The target was a response regulator transcription factor from a Deltaproteobacteria bacterium, possibly a single domain of it.

Target sequence: MRVLLVDDHTLFRQGLRTLLEKHGAFQVVGEAEDGRSAVKLVEQFHPDIVVMDIAMKGLNGIEATRQVRQRFPRTQVVVLSMHLLESYVRQALESGAAGYLLKSAAGNELIAALESVRNGGSYFSAPVSRMIVEGYLETNRAAKAEKLSILTPREREVLQLIAEGNSYKEIAAALKISPKTVGQHRERLMQKLHCRRTAELVKYALREGLTPAIE

Starting design, a 65-residue minibinder: QMSPAERYLFIVFQILVQQPESARLSKEGFEILKEGFEDLKKRNPEFAKILEELFEEIERRYEEQ

Computed backbone of the complex, before any changes:
């Protein structure tokens, strides 16, 4: 595995080189102290992986990562950062990085990260991993709440009663409307929620907490 | 050619399979993830096939915890 190290802190970069060479599975084919030089060395050496510091003078590591990934799609990038910053994590992922490590964890995690990326995976320090997963869940929880806002109050009542296992006749009686009107509300629900069958409505209602799951 | 949302889901799947100790799913979290995968099957079935083994492993581990 051929590796390019990019960091403007000489002693830290030397420590990473020693770590990788001591392991024996990785060959450091070059070193750079800034993002522009890193892009040039990728073109020259075609490394398998670049270990890229975010905070450098000149072209920063996020921008360098984007250029490497656009121009040299066979070269993967693992980003290093001094700090856990949500905006940096997001930008690194958008730039095509396959990994993001905290510099404080690099001594313990770099080898595992490079091996995972070599095998077509990704690797993130534990706090970064939690941030990524929790961010996905929170975004989708918010989108769920927005979906429910498109239903009228009557449509929500019908959806809840369907999810509780009521027949059209039972729903009609409970809401004091005709079974035909219940069918009209169900059709609007289907359209608004992009569902084709009642079982999908029931699953949707249970997932969104409109009625408690049986247990 | 993944959309940004598809790439995000792919990375979440990789974390949960490759680094399970770093993130643990609640019941609500698993259901959100499952819904995202089901939506992917509808919008991009070829890419969903690529992720299917990852999802099955995530589901297996969730059921064991």
């Amino acid at each position: 595995m051929r590796v390019l190290l990019v960091d403007d802190h000489t002693l830290f970069r030397q420590g990473l080189r020693t770590l990788l060479e001591k392991h024996g599975a990785f060959q450091v084919v070059g070193e750079a102290e800034d993002g522009r030089s890193a892009v040039k060395l990728v073109e020259q050496f075609h490394p398998d992986i670049v270990v890229m510091d975010i905070a450098m003078k000149g072209l920063n590591g996020i921008e360098a990562t984007r250029q490497v990934r656009q121009r040299f799609p066979r070269t993967q990038v693992v980003v290093l950062s001094m700090h856990l910053l949500e905006s940096y994590v997001r930008q690194a992922l958008e730039s095509g990085a396959a990994g993001y490590l905290l510099k404080s964890a690099a001594g313990n995690e770099l080898i595992a990260a490079l091996e995972s990326v070599r095998n077509g995976g990704s690797y993130f320090s534990a706090p970064v991993s939690r941030m990524i997963v929790e961010g996905y869940l929170e975004t989708n929880r918010a989108a769920k709440a927005e979906k429910l806002s498109i239903l009228t109050p009557r449509e929500r009542e019908v959806l809840q009663l369907i999810a509780e296992g009521n027949s059209y006749k039972e729903i009609a009686a409970a809401l004091k409307i005709s079974p035909k009107t219940v069918g009209q509300h169900r059709e609007r629900l289907m359209q608004k929620l992009h569902c084709r069958r009642t079982a999908e409505l029931v699953k949707y209602a249970l997932r969104e907490g409109l009625t408690p799951a049986i247990e | 050619q993944m959309s940004p949302a598809e790439r995000y889901l792919f990375i979440v799947f990789q974390i949960l399979v490759q680094q399970p100790e770093s993130a643990r799913l609640s019941k609500e979290g698993f259901e959100i993830l499952k819904e995202g995968f089901e939506d992917l099957k509808k919008r991009n079935p070829e890419f969903a096939k690529i992720l299917e083994e990852l999802f099955e492993e995530i589901e297996r581990r969730y059921e064991e915890q």

All structures and outcomes here came from a structure prediction model, and none was tested experimentally. Residues numbered up to 65 belong to the binder, and higher numbers to the target.

The binder's first helix laid I11, V12 and I15 across a hydrophobic patch made of target L93, F124, I132, V133 and Y136. Around it, R7 and Y8 hydrogen-bonded to target backbone, and Q14 to S122. The following loop reached A126 and V133. The second helix rested on Y136 and L137 through L33 and I32, while E28 and E35 formed salt bridges with target R141 and R207. This design was the first baseline, the running best against which each step was compared.

## Step 1: positions 15 and 22

I15→S and S22→F were strongly disfavored by the calculation, leaving no reliable pose. In the first helix, I15 had packed against target F124, S129, I132 and V133, while loop residue S22 had touched A126. A small polar serine probably covered that hydrophobic surface poorly, though the bulky phenylalanine may also have interfered.

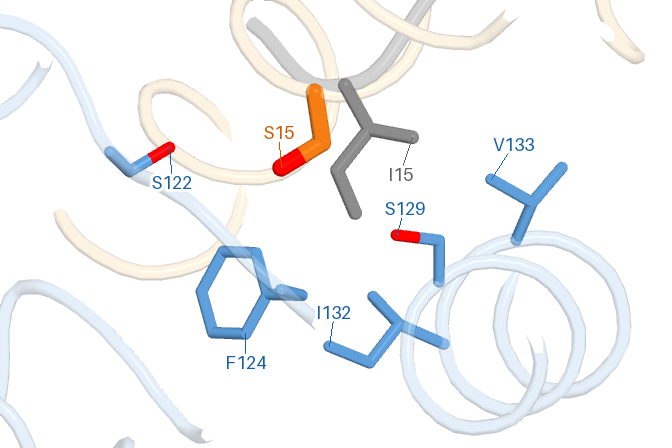
I15→S laid onto the baseline pose near target F124, S129, I132 and V133, with the old side chain gray, the new one orange and target residues blue. Each close-up shows one of several predicted models, with close polar atoms joined by dashes; some don't hold up in repeat predictions, and the text doesn't count them.

## Step 2: positions 7 and 14

R7→A with Q14→A was predicted to be severely damaging, and the binder could not be placed with confidence. These first-helix residues had hydrogen-bonded to the target, R7 to the L93 and A97 backbone and Q14 to S122. Alanine's methyl group can do neither, so the helix may have lost its anchoring on both sides of the patch.

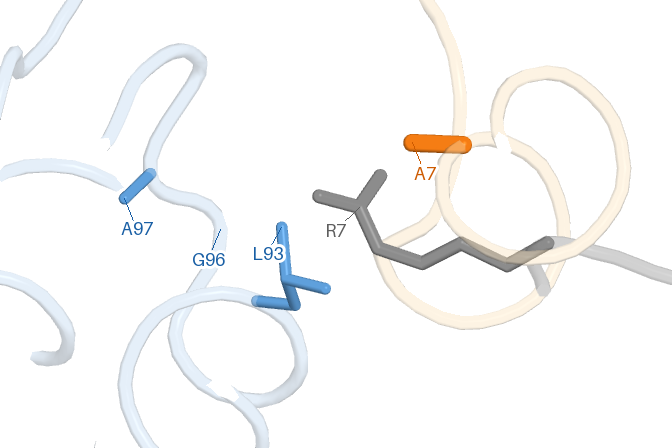
R7→A beside target L93, G96 and A97.

## Step 3: positions 8, 18, 22 and 33

The calculation disfavored Y8→R, Q18→A, S22→D and L33→I together. R8 still leaned on target Y136 but lacked the tyrosine's backbone hydrogen bonds and I132 contact. A18 gave up bonds to S116 and S122, D22 left A126, and unmutated Q19 lost its hold on Y123 and F124. I33 added L137 to its Y136 contact, apparently too little to offset these scattered losses.

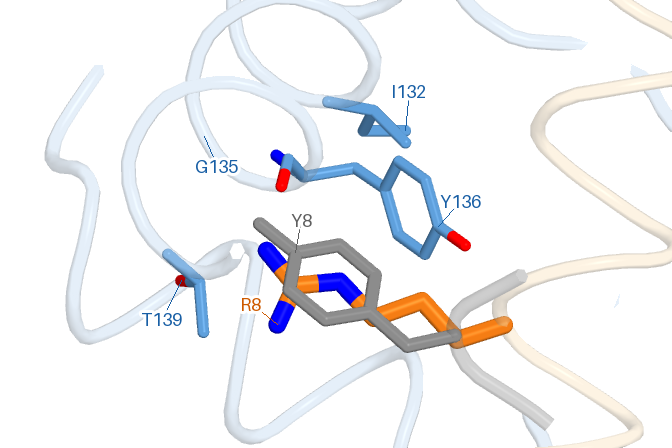
Y8→R with target I132, G135, Y136 and T139.

## Step 4: positions 12, 14, 33 and 35

V12→L, Q14→N, L33→F and E35→T were predicted to be damaging. The larger L12 added target I132 to its contacts, and F33 stayed on Y136. However, the shorter N14 only grazed S122, and T35 lost the R207 salt bridge. Binder I15 also slipped off V133 and Q18 lost its hydrogen bonds, changes that seemed to outweigh a new salt bridge from D39 to target K147.

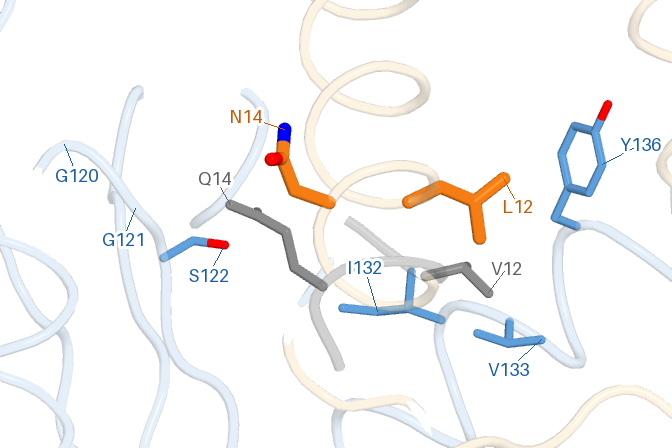
V12→L and Q14→N among target G121, S122, I132, V133 and Y136.

## Step 5: positions 14, 27, 32 and 33

Q14→T, K27→W, I32→L and L33→M were heavily disfavored, with no dependable pose. Threonine may have been too short to replace the Q14 bond to target S122. In the second helix, I32 and L33 had packed around Y136, L137 and N140, whereas K27 had made no lasting contact. No single mutation could be blamed.

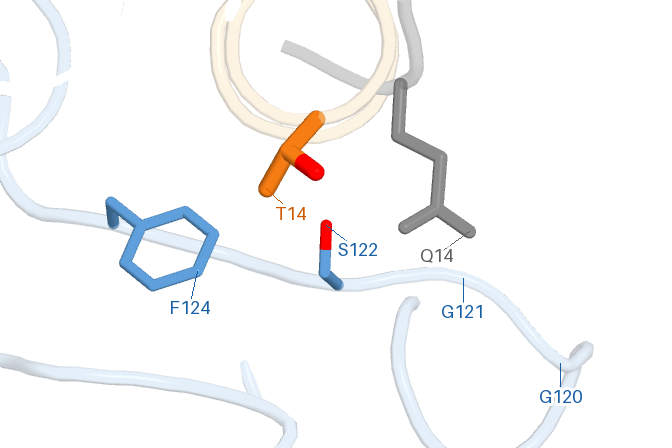
Q14→T laid onto the baseline pose near target G120, G121, S122 and F124.

## Step 6: positions 23 and 29

A23→F and G29→D were favored by the calculation and entered the baseline. In the loop, A23 had touched only target V133, and the phenylalanine ring extended that packing to R130. In the second helix, G29 had just brushed L137, whereas D29 packed against it and formed a salt bridge with R141.

Both mutations plausibly filled unused space with suitable chemistry, a ring beside a hydrophobic residue and an acid beside an arginine, though their shares were not separated. Binder Q19 also gained a bond to S129, while Q18 lost its bond to S116.

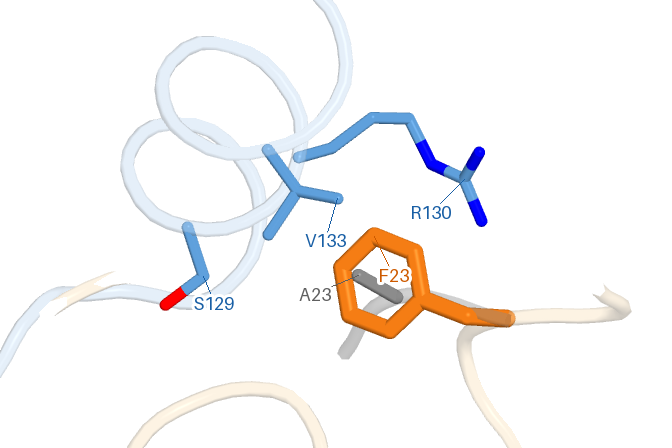
A23→F against target S129, R130 and V133.

## Step 7: positions 7 and 19

The calculation strongly disfavored R7→Y with Q19→R and produced no trustworthy pose. R7 had hydrogen-bonded to the backbone of target L93, G96 and A97, and loop residue Q19 to S129. Both replacements can also donate hydrogen bonds, so the old contacts did not explain so large a drop.

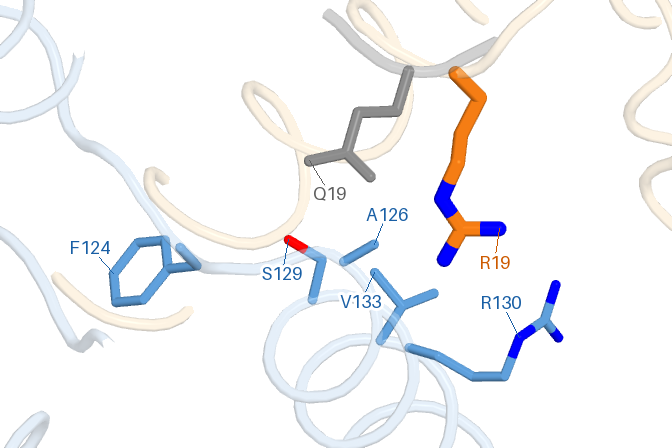
Q19→R laid onto the baseline pose near target F124, A126 and S129.

## Step 8: positions 7, 9, 14 and 32

R7→Y, L9→F, Q14→R and I32→E were predicted to be highly damaging, and the placement was again uncertain. Besides the R7 backbone bonds, they disturbed L9 on target Y136, Q14 at S122, and I32 across Y136, L137, N140 and R141. A charge in place of that isoleucine was one possible cause among several.

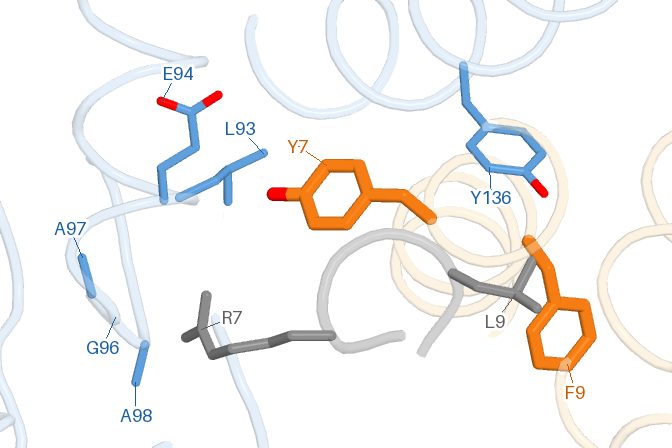
R7→Y and L9→F laid onto the baseline pose near target L93, G96, A97 and Y136.

## Step 9: positions 9 and 28

L9→W and E28→D were disfavored by a wide margin. W9 packed on target Y136 as leucine had, but binder Y8 lost its bond to that residue, I32 moved off it, and V12 left V133. The large indole may have unsettled its neighbors. In the second helix, the shorter D28 kept its charge but no longer reached R141.

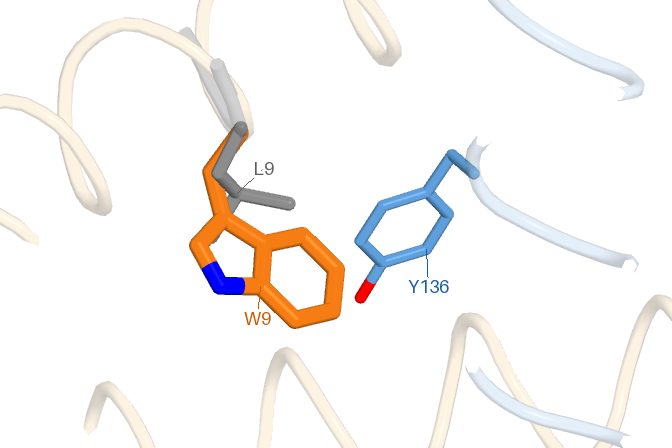
L9→W next to target Y136.

## Step 10: positions 7 and 16

A large predicted setback came with R7→M and L16→H. Methionine, unable to donate side-chain hydrogen bonds, lost the links to the target's L93, G96 and A97 backbone and scarcely met L93. H16 kept the first helix's contact with V133, although histidine is more polar than leucine. The missing bonds were the likelier cause.

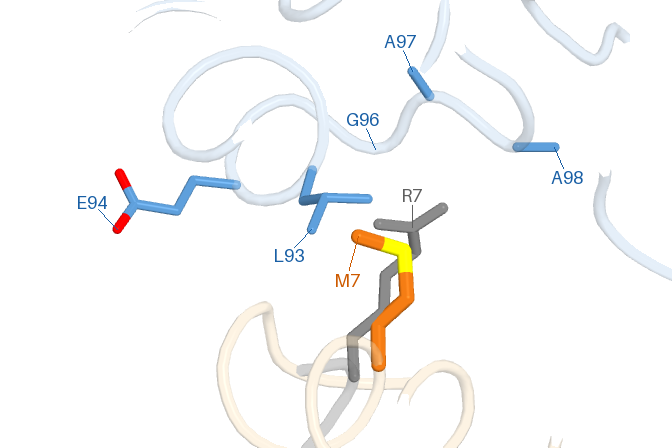
R7→M facing target L93, G96 and A97.

## Step 11: positions 12 and 28

V12→A and E28→R were disfavored. Valine had packed on target V133 and Y136, but alanine only skimmed V133. R28 still lay against R141, now placing positive charge beside positive charge. Thinner packing and repulsion could each have contributed, despite a new contact between binder P4 and target E94.

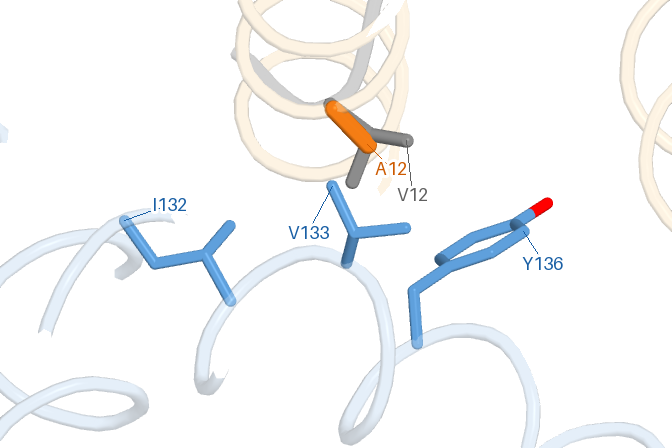
V12→A near target I132, V133 and Y136.

## Step 12: positions 9, 12, 15 and 28

The combination of L9→N, V12→H, I15→A and E28→Q was predicted to be very damaging. The binder moved to a different pose, in which none of these positions held a consistent target contact. Its first helix had lost much of the hydrophobic face that met F124, I132, V133 and Y136, which probably explained the move. Q28 also lacked the charge that suited R141.

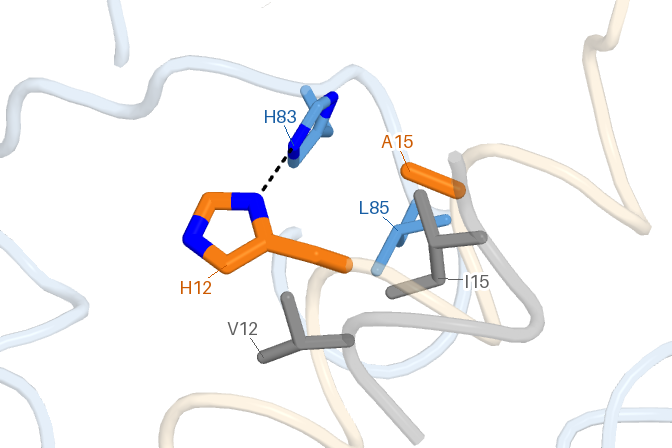
I15→A and V12→H, with the old binder laid onto the new pose, near target H83 and L85.

## Step 13: positions 29 and 32

D29→S with I32→E was predicted to be damaging. S29 stayed on target L137 but traded the R141 salt bridge for a hydrogen bond. E32 took up a salt bridge with R141 while losing the isoleucine's packing, and binder E28 left R141. Moving the acid along the second helix apparently did not repay the lost hydrophobic cover.

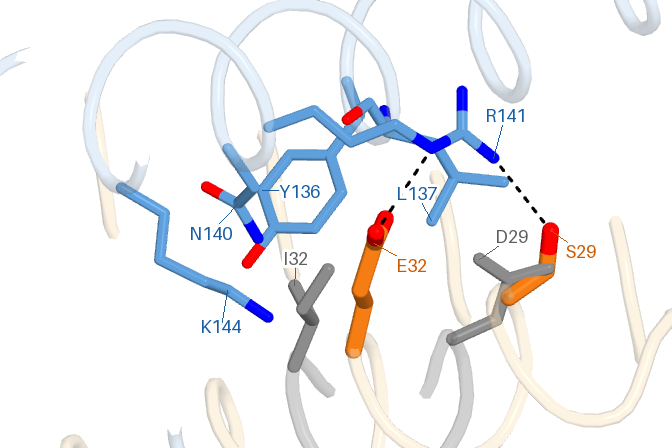
I32→E and D29→S among target Y136, L137, N140 and R141.

## Step 14: positions 8 and 19

Y8→A and Q19→R were predicted to be tolerated, with essentially no change, so the baseline stayed. A8 kept contact with target Y136 but lost the tyrosine's backbone bonds and its packing on L93 and I132. The longer R19 retained the S129 bond, added one to the F124 backbone and packed on A126. Gains in the loop may have balanced losses in the helix.

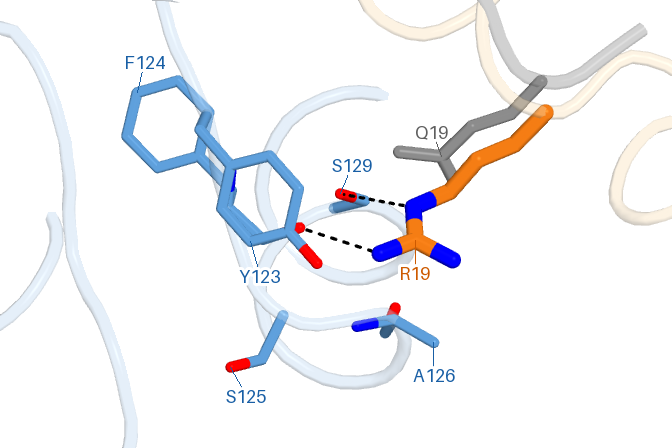
Q19→R alongside target F124, A126 and S129.

## Step 15: positions 7, 8, 19 and 36

The calculation favored R7→Y, Y8→I, Q19→R and G36→N, and all were carried forward. Y7 gave up the arginine's bond to target L93 but bonded to the G96 and A97 backbone and packed on both. I8 lost the tyrosine's hydrogen bonds and I132 contact while still covering L93 and Y136. R19 repeated its contacts from step 14. In the second helix, G36 had hardly reached Y136, whereas the N36 amide hydrogen-bonded to Y136 and N140.

R7→Y and Q19→R had been strongly disfavored as a pair in step 7, so the difference lay with Y8→I, G36→N or both. Perhaps the smaller residue at 8 let Y7 settle, or N36 steadied the second helix.

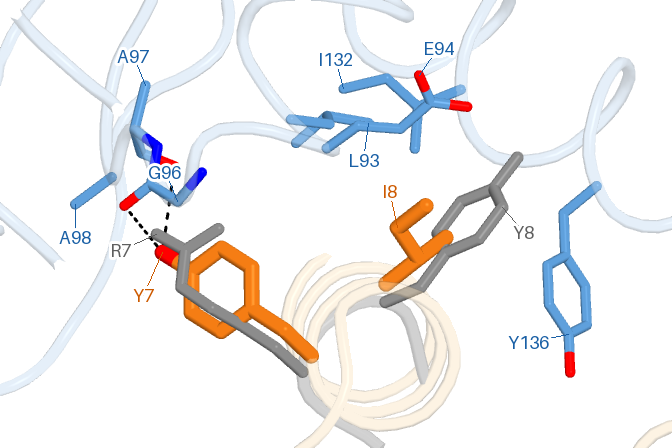
R7→Y and Y8→I with target L93, G96, A97 and Y136.

## The final design

The step 15 design was the best overall, favored over the start and with a confidently predicted interface. It carried R7→Y, Y8→I, Q19→R, A23→F, G29→D and G36→N.

Final sequence: QMSPAEYILFIVFQILVQRPESFRLSKEDFEILKENFEDLKKRNPEFAKILEELFEEIERRYEEQ

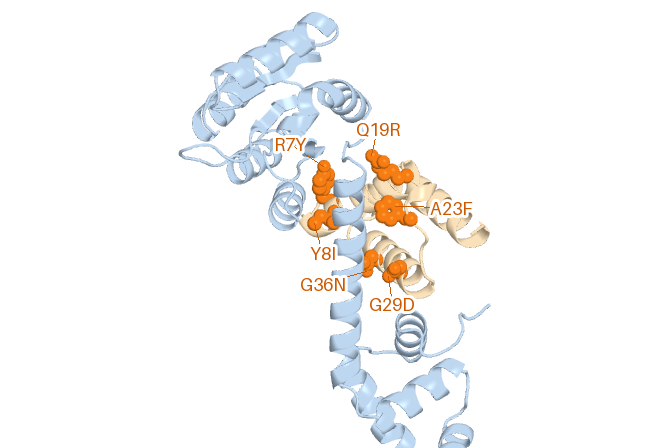
The whole final complex, with the target pale blue, the binder pale orange and side chains that differ from the start as orange spheres.

## What the predictions favored

The predictions favored a helix with medium-sized aliphatic side chains at binder positions 8, 9, 11, 12 and 15, covering target L93, I132, V133, Y136 and F124. At its edges they favored hydrogen bonding from arginine or, with suitable accompanying mutations, tyrosine at 7, and from glutamine at 14. In the loop, the preferred design used arginine at 19 to reach F124 and S129, and an aromatic ring at 23 over R130 and V133.

In the second helix, they favored hydrophobic residues at 32 and 33, an amide at 36 facing Y136 and N140, and acids at 28, 29 and 35 opposite target K144, R141 and R207.

Disfavored designs included those with small or polar residues at 12 and 15, aromatic bulk at 9, alanine or methionine at 7, any tested replacement of Q14 or E28, or an acid at 32. Because mutations always came in groups, these predicted preferences were firmer for combinations than for any single residue.